The surface covered by this antibody Fv lay across the β-strands and neighboring loops of a Sushi domain from rat mannan-binding lectin serine protease 2. It was a mixed surface, with aliphatic side chains scattered among polar and charged ones.

Target sequence: IDCGPPDDLPNGHVDYITGPEVTTYKAVIQYSCEETFYTMSSNGKYVCEADGFWTSSKGEKSLPVCKP

Starting design: VH: QVQLQQSGPRLVRPSQTLSLTCAISGDSVDIKYIDWSWIRQSPSRGLEWLGRTLWNSPWDNKYAVSVESRITVNPDTSRNQFTLQLNSVTPEDTALYYCARIDYEDIPYGGFDYWGQGTLVTVSS VL: QSALTQPASVSGSPGQSITISCTGTSSDVRNLNSVHWYQQHPDKAPKVLLYEDDERASGVSSRFSGSKSGNTASLTISGLQAEDQADYHCQSYAGSGRYVFGGGTKLTVL

Co-folded model of the target and the binder:
Amino acid sequence: IDCGPPDDLPNGHVDYITGPEVTTYKAVIQYSCEETFYTMSSNGKYVCEADGFWTSSKGEKSLPVCKP
Amino acid sequence: QVQLQQSGPRLVRPSQTLSLTCAISGDSVDIKYIDWSWIRQSPSRGLEWLGRTLWNSPWDNKYAVSVESRITVNPDTSRNQFTLQLNSVTPEDTALYYCARIDYEDIPYGGFDYWGQGTLVTVSS
Amino acid sequence: QSALTQPASVSGSPGQSITISCTGTSSDVRNLNSVHWYQQHPDKAPKVLLYEDDERASGVSSRFSGSKSGNTASLTISGLQAEDQADYHCQSYAGSGRYVFGGGTKLTVL
């Protein structure tokens, strides 16, 4: 299973926690907002699950949002 | 039951290399996506993450900026352990050293769920 | 100075509630969405209490809860008990695969 590259986060970026550009089953990524004055709508941690989707620890598949 | 058992010297002289070992039982060091970290604790700086090794075909190592020029974390699959080497130590490296892990596959995951017993290392002439 | 600021000490009486804050103070701490909390009794290794801001680790009492607002995470302990007397640490992601701990908070139960 490979979830492919995660979507870009507007006003943010992604770090590959489990290694550079690793997108296979159970890989972990962390979204962060570009500036500290932004508030992220979720914790930003996503895992590549068996269904081939990046999924947050709370079960969300949509991107987080960086709000000013 | 995962257990982390630390070993290594308790006294190191300035300018020498501090070497510690963390032996793992109940798990394998080369299980994919487990972060095997070293963390130290001192009264002046509290808990301070130093670095980690992680198997993802290949090994991925990350180190804290404050020590990255002096630190190496190495896995040893044959002995099921991982090691810390910290070069050119000074008295400011005196601390209680822990090994710990993050299992990124666990739910809920994150955080350091298993810790070694700690090794107090004194750097002194 | 730590990139995560915690109060040095907090005290409370048995049965009361207390809150320990953890605030990001460095540009290197880009968000606190993955804040973890640890309890450390004297001469013991830290033990994880909360994962990911508010998820209690297995076996942790519901008296422990977490929240986050803006760049500040909070650990709340309700119904304080004597065994809650310990040091408490927050830990967050610091970018580029790195982690940072707060300076720690000593909780005294009077």
């Amino acid at each position: 299973i490979d979830c492919g590259p995660p979507d870009d986060l507007p006003n943010g970026h992604v770090d590959y926690i489990t290694g550079p550009e690793v997108t296979t089953y159970k890989a972990v990524i962390q979204y962060s907002c570009e500036e500290t004055f932004y508030t992220m709508s979720s914790n930003g941690k996503y895992v590549c699950e068996a269904d081939g989707f990046w999924t947050s620890s709370k079960g969300e598949k949509s991107l987080p949002v960086c709000k000013p | 039951q995962v257990q982390l058992q630390q070993s290594g010297p308790r006294l190191v002289r300035p300018s020498q290399t501090l070497s510690l070992t963390c032996a793992i039982s109940g798990d394998s060091v080369d299980i994919k996506y487990i972060d095997w970290s070293w963390i130290r604790q001192s009264p002046s700086r509290g808990l301070e993450w130093l670095g980690r090794t992680l198997w993802n075909s290949p090994w991925d190592n990350k180190y804290a900026v404050s020590v990255e020029s002096r630190i190496t974390v190495n896995p040893d699959t044959s002995r099921n352990q991982f090691t810390l080497q910290l070069n050119s130590v000074t008295p400011e490296d005196t601390a209680l050293y822990y090994c710990a892990r993050i299992d990124y596959e666990d739910i809920p995951y994150g955080g350091f769920d298993y810790w070694g017993q700690g090794t107090l290392v004194t750097v002194s002439s | 100075q730590s990139a995560l600021t915690q109060p040095a000490s907090v005290s409370g009486s048995p049965g009361q509630s207390i809150t320990i804050s953890c605030t990001g103070t460095s540009s290197d701490v880009r968000n606190l969405n993955s804040v973890h909390w640890y309890q450390q009794h004297p001469d013991k290794a830290p033990k994880v209490l909360l994962y990911e801001d508010d998820e209690r680790a297995s076996g942790v009492s519901s008296r422990f809860s977490g929240s986050k607002s803006g760049n500040t995470a909070s650990l709340t302990i309700s119904g304080l008990q004597a065994e809650d007397q310990a040091d408490y640490h927050c830990q967050s992601y610091a970018g580029s695969g790195r982690y940072v701990f707060g300076g720690g908070t000593k909780l005294t139960v009077l």

All structures and outcomes described here came from prediction, and none was measured. Binder residues carry the prefix VH or VL, while unprefixed residues belong to the target; numbering runs sequentially along each chain. Each candidate was made from, and compared with, the best design so far, called the baseline. The first baseline was the starting design, which could not be placed reliably on the target.

## Candidate 1

The replacements VH L54I, VH P108Y, VL R30Y and VL G97P were together predicted to impair binding. Neither this candidate nor the baseline had a dependable position on the target, so no contact could explain the difference.

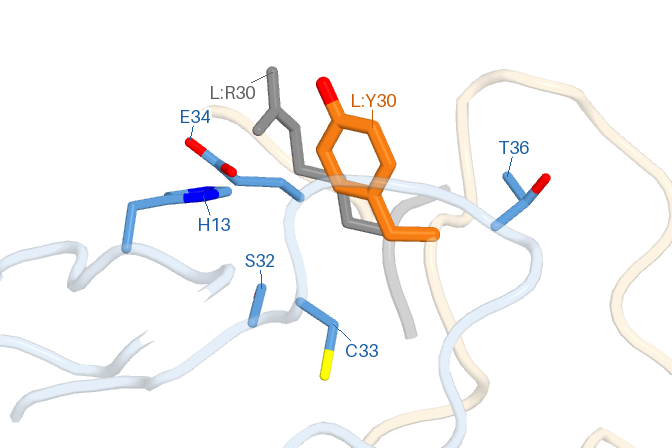
VL R30Y is shown with H13, S32, E34 and T36, with the old side chain gray, the new one orange and target residues blue. The close-ups each come from a single predicted structure, whose polar contacts are dashed; the discussion ignores those that don't recur across predictions.

## Candidate 2

With VH L54H, VL E55Q, VL Y93Q and VL Y99L, predicted affinity decreased. The set took aromatic rings out of CDR-L3 and a negative charge out of CDR-L2, but the complex remained too uncertain to show whether either mattered.

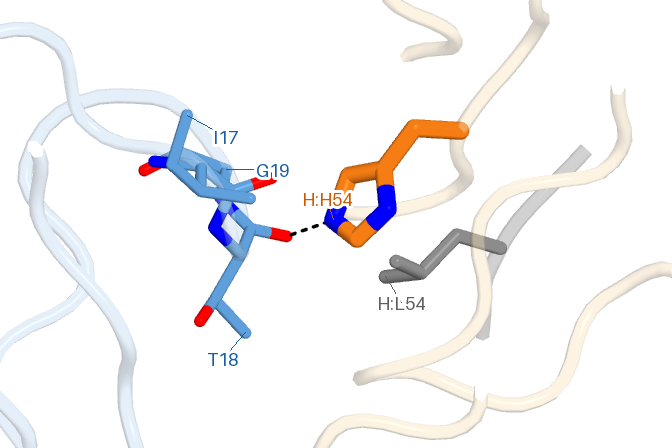
VH L54H is shown with target residues I17, T18 and G19.

## Candidate 3

VH Y109E, VL N33Q and VL G95R were expected to hurt. They put an acid in CDR-H3, a longer amide in CDR-L1 and a base in CDR-L3. Again no reliable arrangement emerged to explain the result, and the starting design stayed as the baseline.

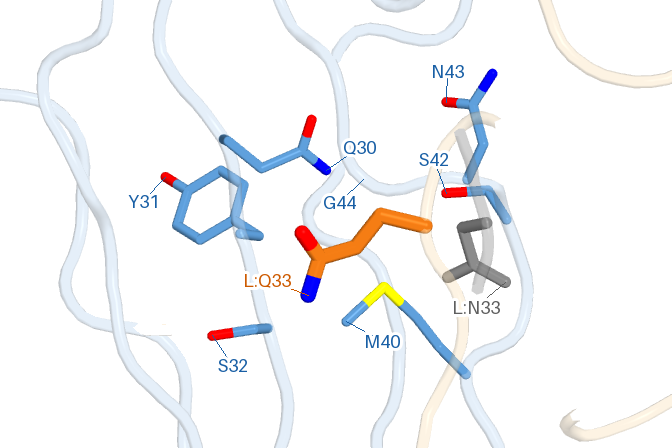
VL N33Q appears with target residues Q30, Y31, N43 and G44.

## Candidate 4

Combining VH Y33F, VH L54I, VH G110K and VL N33Q left predicted affinity about the same. The Fv did, however, take up a defined position. VH F33 in CDR-H1 rested against T18, V22 and K26, and VH I54 in CDR-H2 grazed I17 and T18. VL Q33 hydrogen-bonded to Q30 and the backbone of Y31 and G44, while VH K110 found no lasting partner. These replacements were not carried forward.

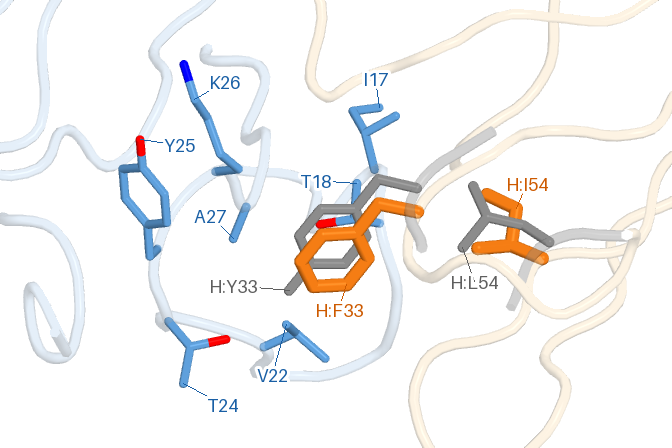
VH Y33F and VH L54I are drawn with target residues I17, T18, V22 and K26.

## Candidate 5

VH Y33F, VH P108Y, VL G95Y and VL Y99W were predicted to improve binding. Where the baseline had no clear placement, VH F33 now lay against T18, V22, K26 and A27, whose methyl and methylene groups suit a nonpolar ring. VL Y95 only brushed D15, and neither VH Y108 nor VL W99 engaged the target consistently. VH Y33F was the only replacement shared with candidate 4, so it may have helped settle the complex, though it was never tested alone. This candidate became the baseline.

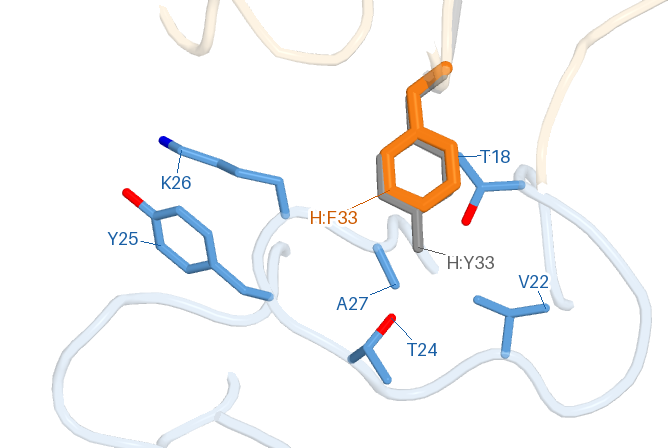
VH Y33F is shown with target residues T18, V22, K26 and A27.

## Candidate 6

After VH L54H, VH Y104F, VL E52N and VL S96N, predicted affinity decreased sharply. In the baseline, VH L54 had touched T18, VH Y104 had covered I17, T18 and V28, and the backbone of VL S96 had bonded to D15. VL E52 in CDR-L2 had made a salt bridge with K45 and a hydrogen bond to S57. The candidate could no longer be positioned reliably. Removing the charge opposite K45 was one plausible cause.

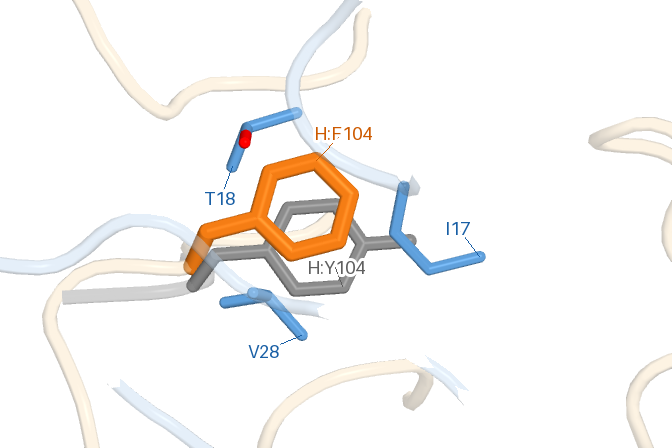
VH Y104F appears with target residues I17, T18 and V28.

## Candidate 7

VH I107Y, VL R30Y and VL N33Q were expected to help greatly. VL R30 had leaned on H13, whereas the tyrosine packed against E35 and T36 and hydrogen-bonded to the backbone of C33 and E35. VL Q33 kept the bonds to Q30 and the G44 backbone, lost that to Y31, and added packing against Q30. Between them, the unchanged VL N31 gained contact with T39 and bonds to the backbone of Y38 and M40.

VH Y107 gave up the isoleucine's contact with V47, and the salt bridge from VL E55 to K58 disappeared. The gain therefore probably came from a closer fit of CDR-L1 against the target's backbone. All three replacements entered the baseline.

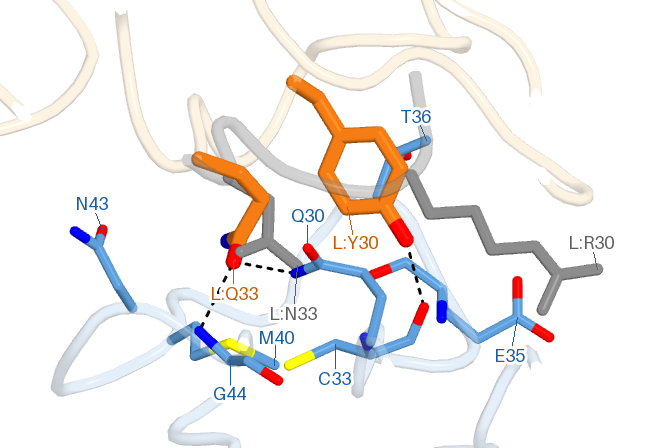
VL N33Q and VL R30Y are drawn with target residues Q30, C33, E35, T36 and G44.

## Candidate 8

VH Y104W, VL Q33T and VL D53Y were predicted to impair binding severely. The tryptophan kept I17 and V28 but exchanged T18 for K45. The short, branched VL T33 made none of the glutamine's hydrogen bonds, and VL Y53 lost the aspartate's bond to N43. The whole Fv shifted, perhaps because bulk was added just as polar anchors were removed.

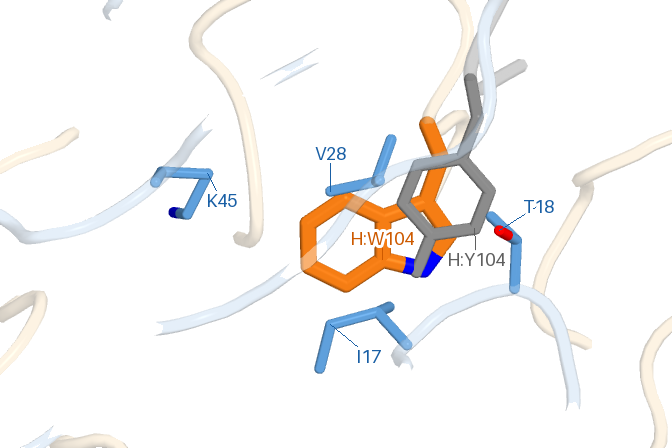
VH Y104W is shown with target residues I17, T18, V28 and K45.

## Candidate 9

With VL Y30R, VL Q33N, VL Y95G and VL S96G, predicted affinity decreased greatly. The arginine lay against H13 and S32, without the tyrosine's bonds to the C33 and E35 backbone. VL N33 bonded to S32 instead of Q30 and G44, and VL N31 lost its T39 contact and M40 bond. The new glycines left contacts with D15 much as before, which pointed to CDR-L1 as the likelier source of the loss.

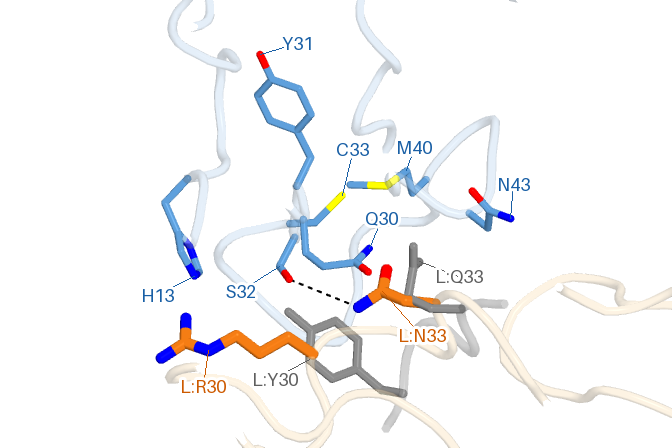
VL Q33N and VL Y30R appear with target residues H13, Q30, S32 and C33.

## Candidate 10

With VH D103N, VH G110D, VL S96G and VL G97P, predicted affinity increased. Both of the replaced glycines had only skimmed the target. Now VH D110 formed a salt bridge with K45, and the ring of VL P97 packed against D15 and I17. VL G96 kept the backbone bond to D15, which needed no side chain, and VH N103, like the aspartate before it, had no regular partner.

VH P58 and VH D60 also reached P20, although VH F33 and VH Y104 lost some packing. Charge pairing and a snugger, possibly stiffer CDR-L3 were reasonable explanations. This candidate became the baseline.

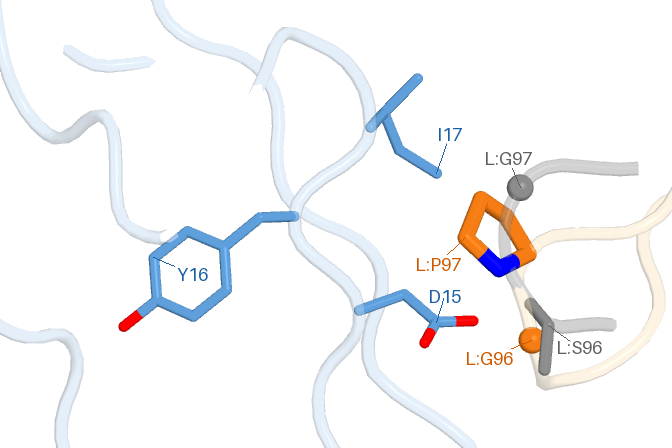
VL G97P and VL S96G are drawn with target residues D15, Y16 and I17.

## Candidate 11

VH D30S, VH L54I, VH D106N and VH Y109R were expected neither to help nor to hurt. Isoleucine met T18 as leucine had, and the other three positions made no persistent contact before or after. That probably explained why their changes of charge were tolerated. The baseline was kept.

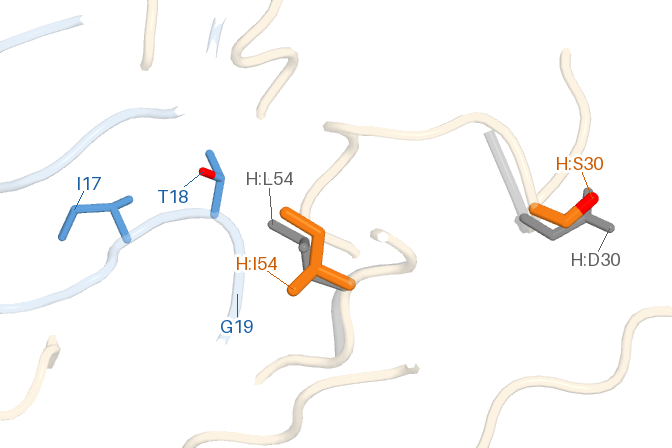
VH L54I and VH D30S are shown with target residues I17, T18 and G19.

## Candidate 12

The set VH F33Y, VH Y107I, VH D110G and VL P97D was predicted to impair binding. VH Y33 preserved the contacts with T18 and K26. In this baseline VH Y107 had lain over V47 and S57 and hydrogen-bonded to E49; isoleucine kept V47 but could not make that bond. VH G110 gave up the salt bridge with K45, and VL D97 placed a negative charge near D15, where proline had packed. Poorer charge matching was a likely contributor.

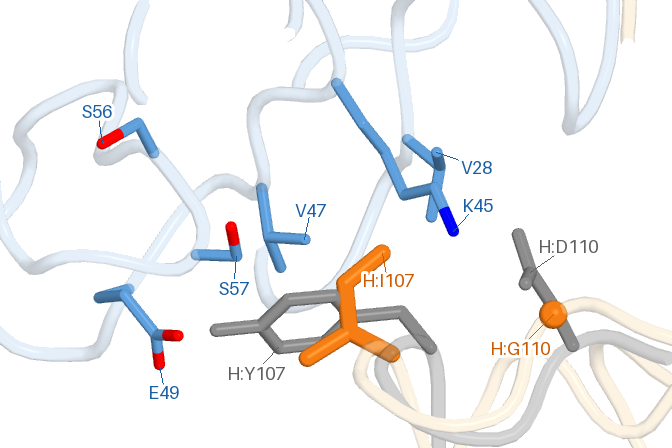
VH Y107I and VH D110G appear with target residues K45, V47, E49 and S57.

## Candidate 13

VL N31R, VL Y93N and VL G96H were expected to hurt badly. The compact amide of VL N31 had bonded to the backbone of Y38 and M40. VL Y93 had spread over D15, I17 and Q30 and had hydrogen-bonded to D15, as had the backbone of VL G96. No trustworthy complex remained, possibly because CDR-L1 and CDR-L3 were disturbed at once.

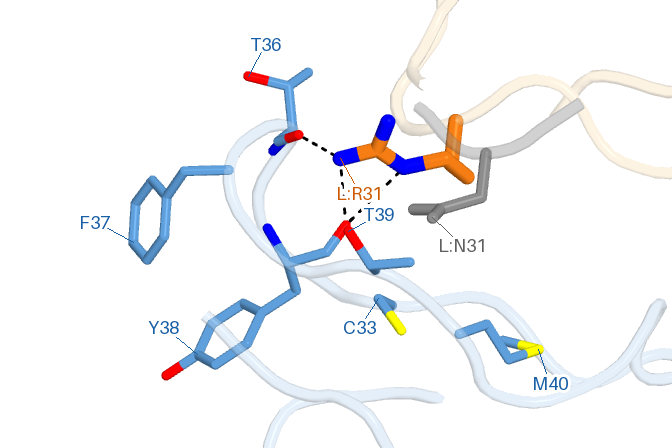
VL N31R is drawn with target residues T36, Y38, T39 and M40.

## Candidate 14

Following VH N103D, VH Y107I, VL Q33N and VL P97A, predicted affinity decreased steeply. VH D103 stayed unengaged, VH I107 lost E49 and S57, and VL A97 only grazed the patch that proline had covered. VL N33 kept all of the glutamine's hydrogen-bond partners, although nearby VL N31 lost its bond to Y38. These modest changes only partly explained so large a drop.

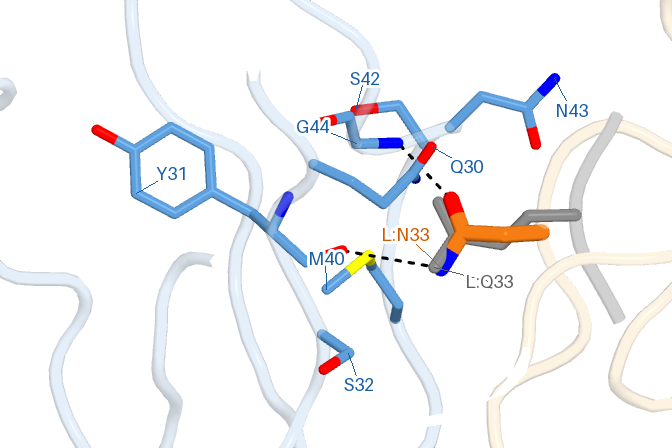
VL Q33N is shown with target residues Q30, Y31 and G44.

## Candidate 15

Three returns to starting residues, VH Y107I, VL Y30R and VL Y95G, were predicted to impair binding greatly. VH I107 packed broadly around V47 but lacked the bond to E49. VL R30 kept T36 and lost E34, while VL G95 gave up the ring's packing against H13 and D15. VL Q33 also lost its bond to Q30. Wider aliphatic contact apparently could not make up for the missing tyrosines.

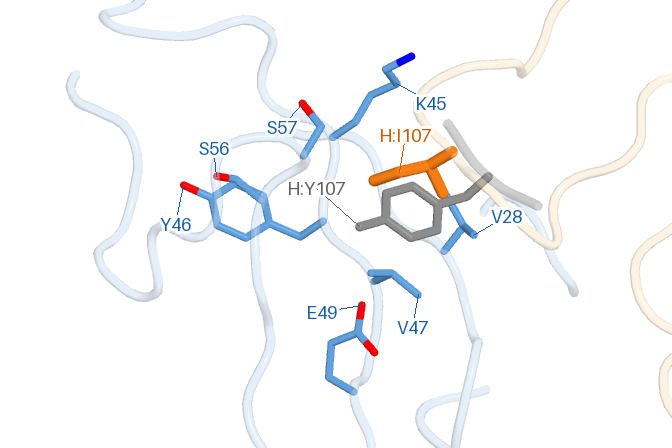
VH Y107I appears with target residues V28, K45, V47, E49 and S57.

## Candidate 16

VH F33Q, VL Q33S and VL S34L left predicted affinity essentially unchanged. VH Q33 stayed against T18 and exchanged packing on K26 for a bond to its backbone. VL S33 still bonded to Q30, and reached the backbone of N43 instead of Y31 and G44. VL L34 traded a hydrogen bond to N43 for packing against N43 and K45. Losses and gains seemed to balance, and the baseline stood.

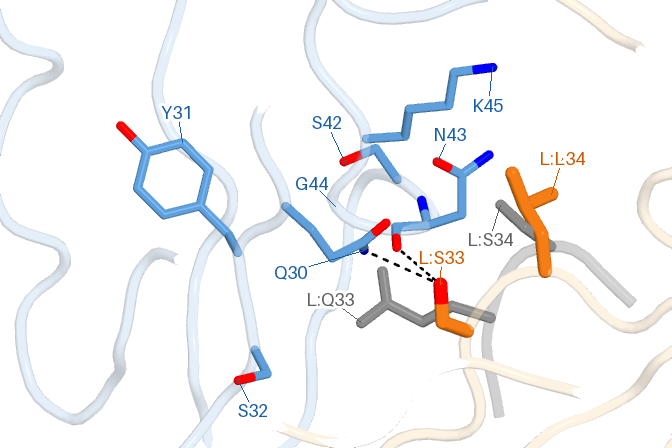
VL Q33S and VL S34L are drawn with target residues Q30, N43, G44 and K45.

## Candidate 17

Together, VH F33L, VH Y108Q, VL N31L and VL W99V were expected to hurt severely. VH F33 had rested on T18 and K26, VH Y108 had touched S57, and VL W99 had just reached I17. The Fv now lacked a dependable placement. A leucine side chain cannot hydrogen-bond to the Y38 and M40 backbone as VL N31 had, which offered one explanation, though the loss of aromatic bulk could also have mattered.

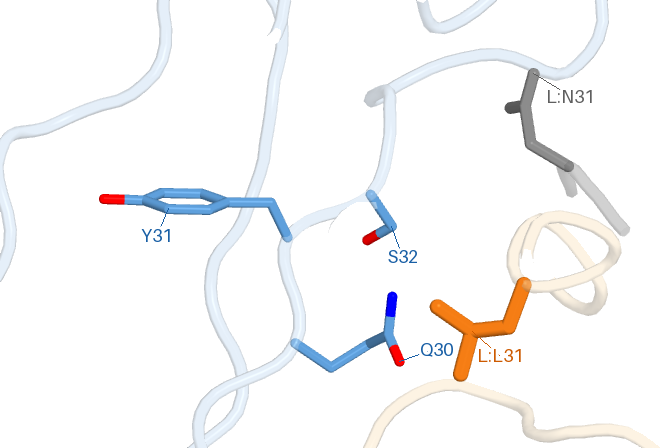
VL N31L is shown with target residues Q30, Y31 and S32, with the old binder laid onto the new pose.

## Candidate 18

With VH L54Y, VH D60L, VH E105K and VL P97Y, predicted affinity decreased by a wide margin. VH Y54 kept T18, and VL Y97 added contact with Y16. CDR-H2 nevertheless loosened: VH L60 kept P20 but lost G19, VH P58 left P20, and VH N56 lost its bond to the T18 backbone. VH K105 also put a positive charge near K26, which the glutamate had lightly touched. Either effect might have outweighed the added packing.

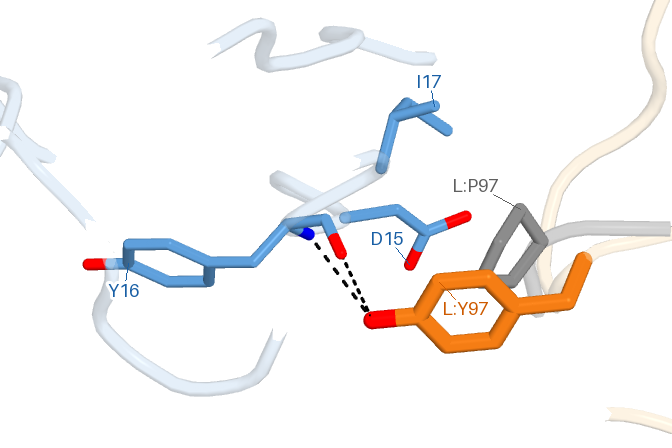
VL P97Y appears with target residues D15, Y16 and I17.

## Candidate 19

VH Y107I, VL Q33N, VL Y95G and VL W99Y were predicted to impair binding strongly. VH I107 packed against V28, K45 and V47 without the former hydrogen bonds to K45 and E49. VL N33 lost the bond to Y31, and VL G95 scarcely reached H13 and D15. VL Y99 brushed I17 as tryptophan had, so the other three replacements seemed the likelier causes.

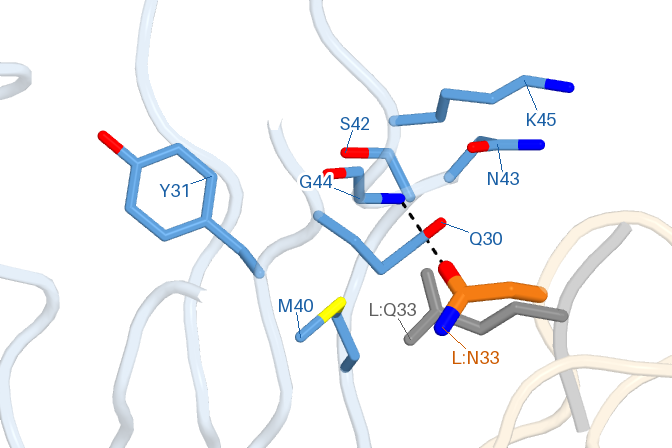
VL Q33N is drawn with target residues Q30, Y31, G44 and K45.

## The final design

Candidate 10 was the best overall, with a confidently modelled interface and a predicted affinity far above that of the start. It carried VH Y33F, VH D103N, VH I107Y, VH P108Y and VH G110D, along with VL R30Y, VL N33Q, VL G95Y, VL S96G, VL G97P and VL Y99W.

Final sequence: VH: QVQLQQSGPRLVRPSQTLSLTCAISGDSVDIKFIDWSWIRQSPSRGLEWLGRTLWNSPWDNKYAVSVESRITVNPDTSRNQFTLQLNSVTPEDTALYYCARINYEDYYYDGFDYWGQGTLVTVSS VL: QSALTQPASVSGSPGQSITISCTGTSSDVYNLQSVHWYQQHPDKAPKVLLYEDDERASGVSSRFSGSKSGNTASLTISGLQAEDQADYHCQSYAYGPRWVFGGGTKLTVL

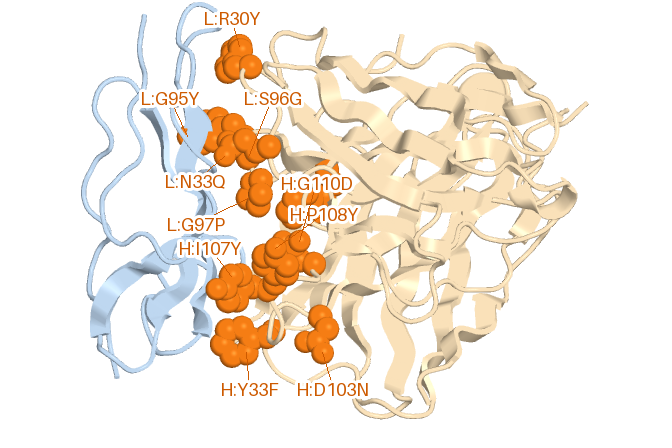
The whole final complex is shown with the target pale blue, the binder pale orange and the side chains that differ from the start as orange spheres.

## What the predictions favored

Because replacements always came in groups, preferences at single positions were inferences. In CDR-L1, the predictions favored a tyrosine at VL 30 against the loop from E34 to T36, an asparagine at VL 31 for the Y38 and M40 backbone, and a glutamine at VL 33 facing Q30. Serine was tolerated at VL 33 in one combination, whereas candidates that introduced asparagine or threonine there fared poorly. Around H13, D15 and I17, the favored side chains were rings: VL Y93, VL Y95 and the compact VL P97.

K45 was best met by the acids VH D110 and VL E52, with VH Y107 supplying both a ring for V47 and a hydroxyl for E49. The stretch from I17 to P20 was covered by VH F33, VH Y104 and CDR-H2, with some latitude for glutamine at VH 33 and isoleucine at VH 54.

The predictions disfavored sets that removed an acid opposite K45, placed like charges beside D15 or K26, replaced VL N31, or gave up the tyrosines at VH 107, VL 30 and VL 95. Extra packing did not rescue candidates that had also lost the favored hydrogen bonds and charge pairs.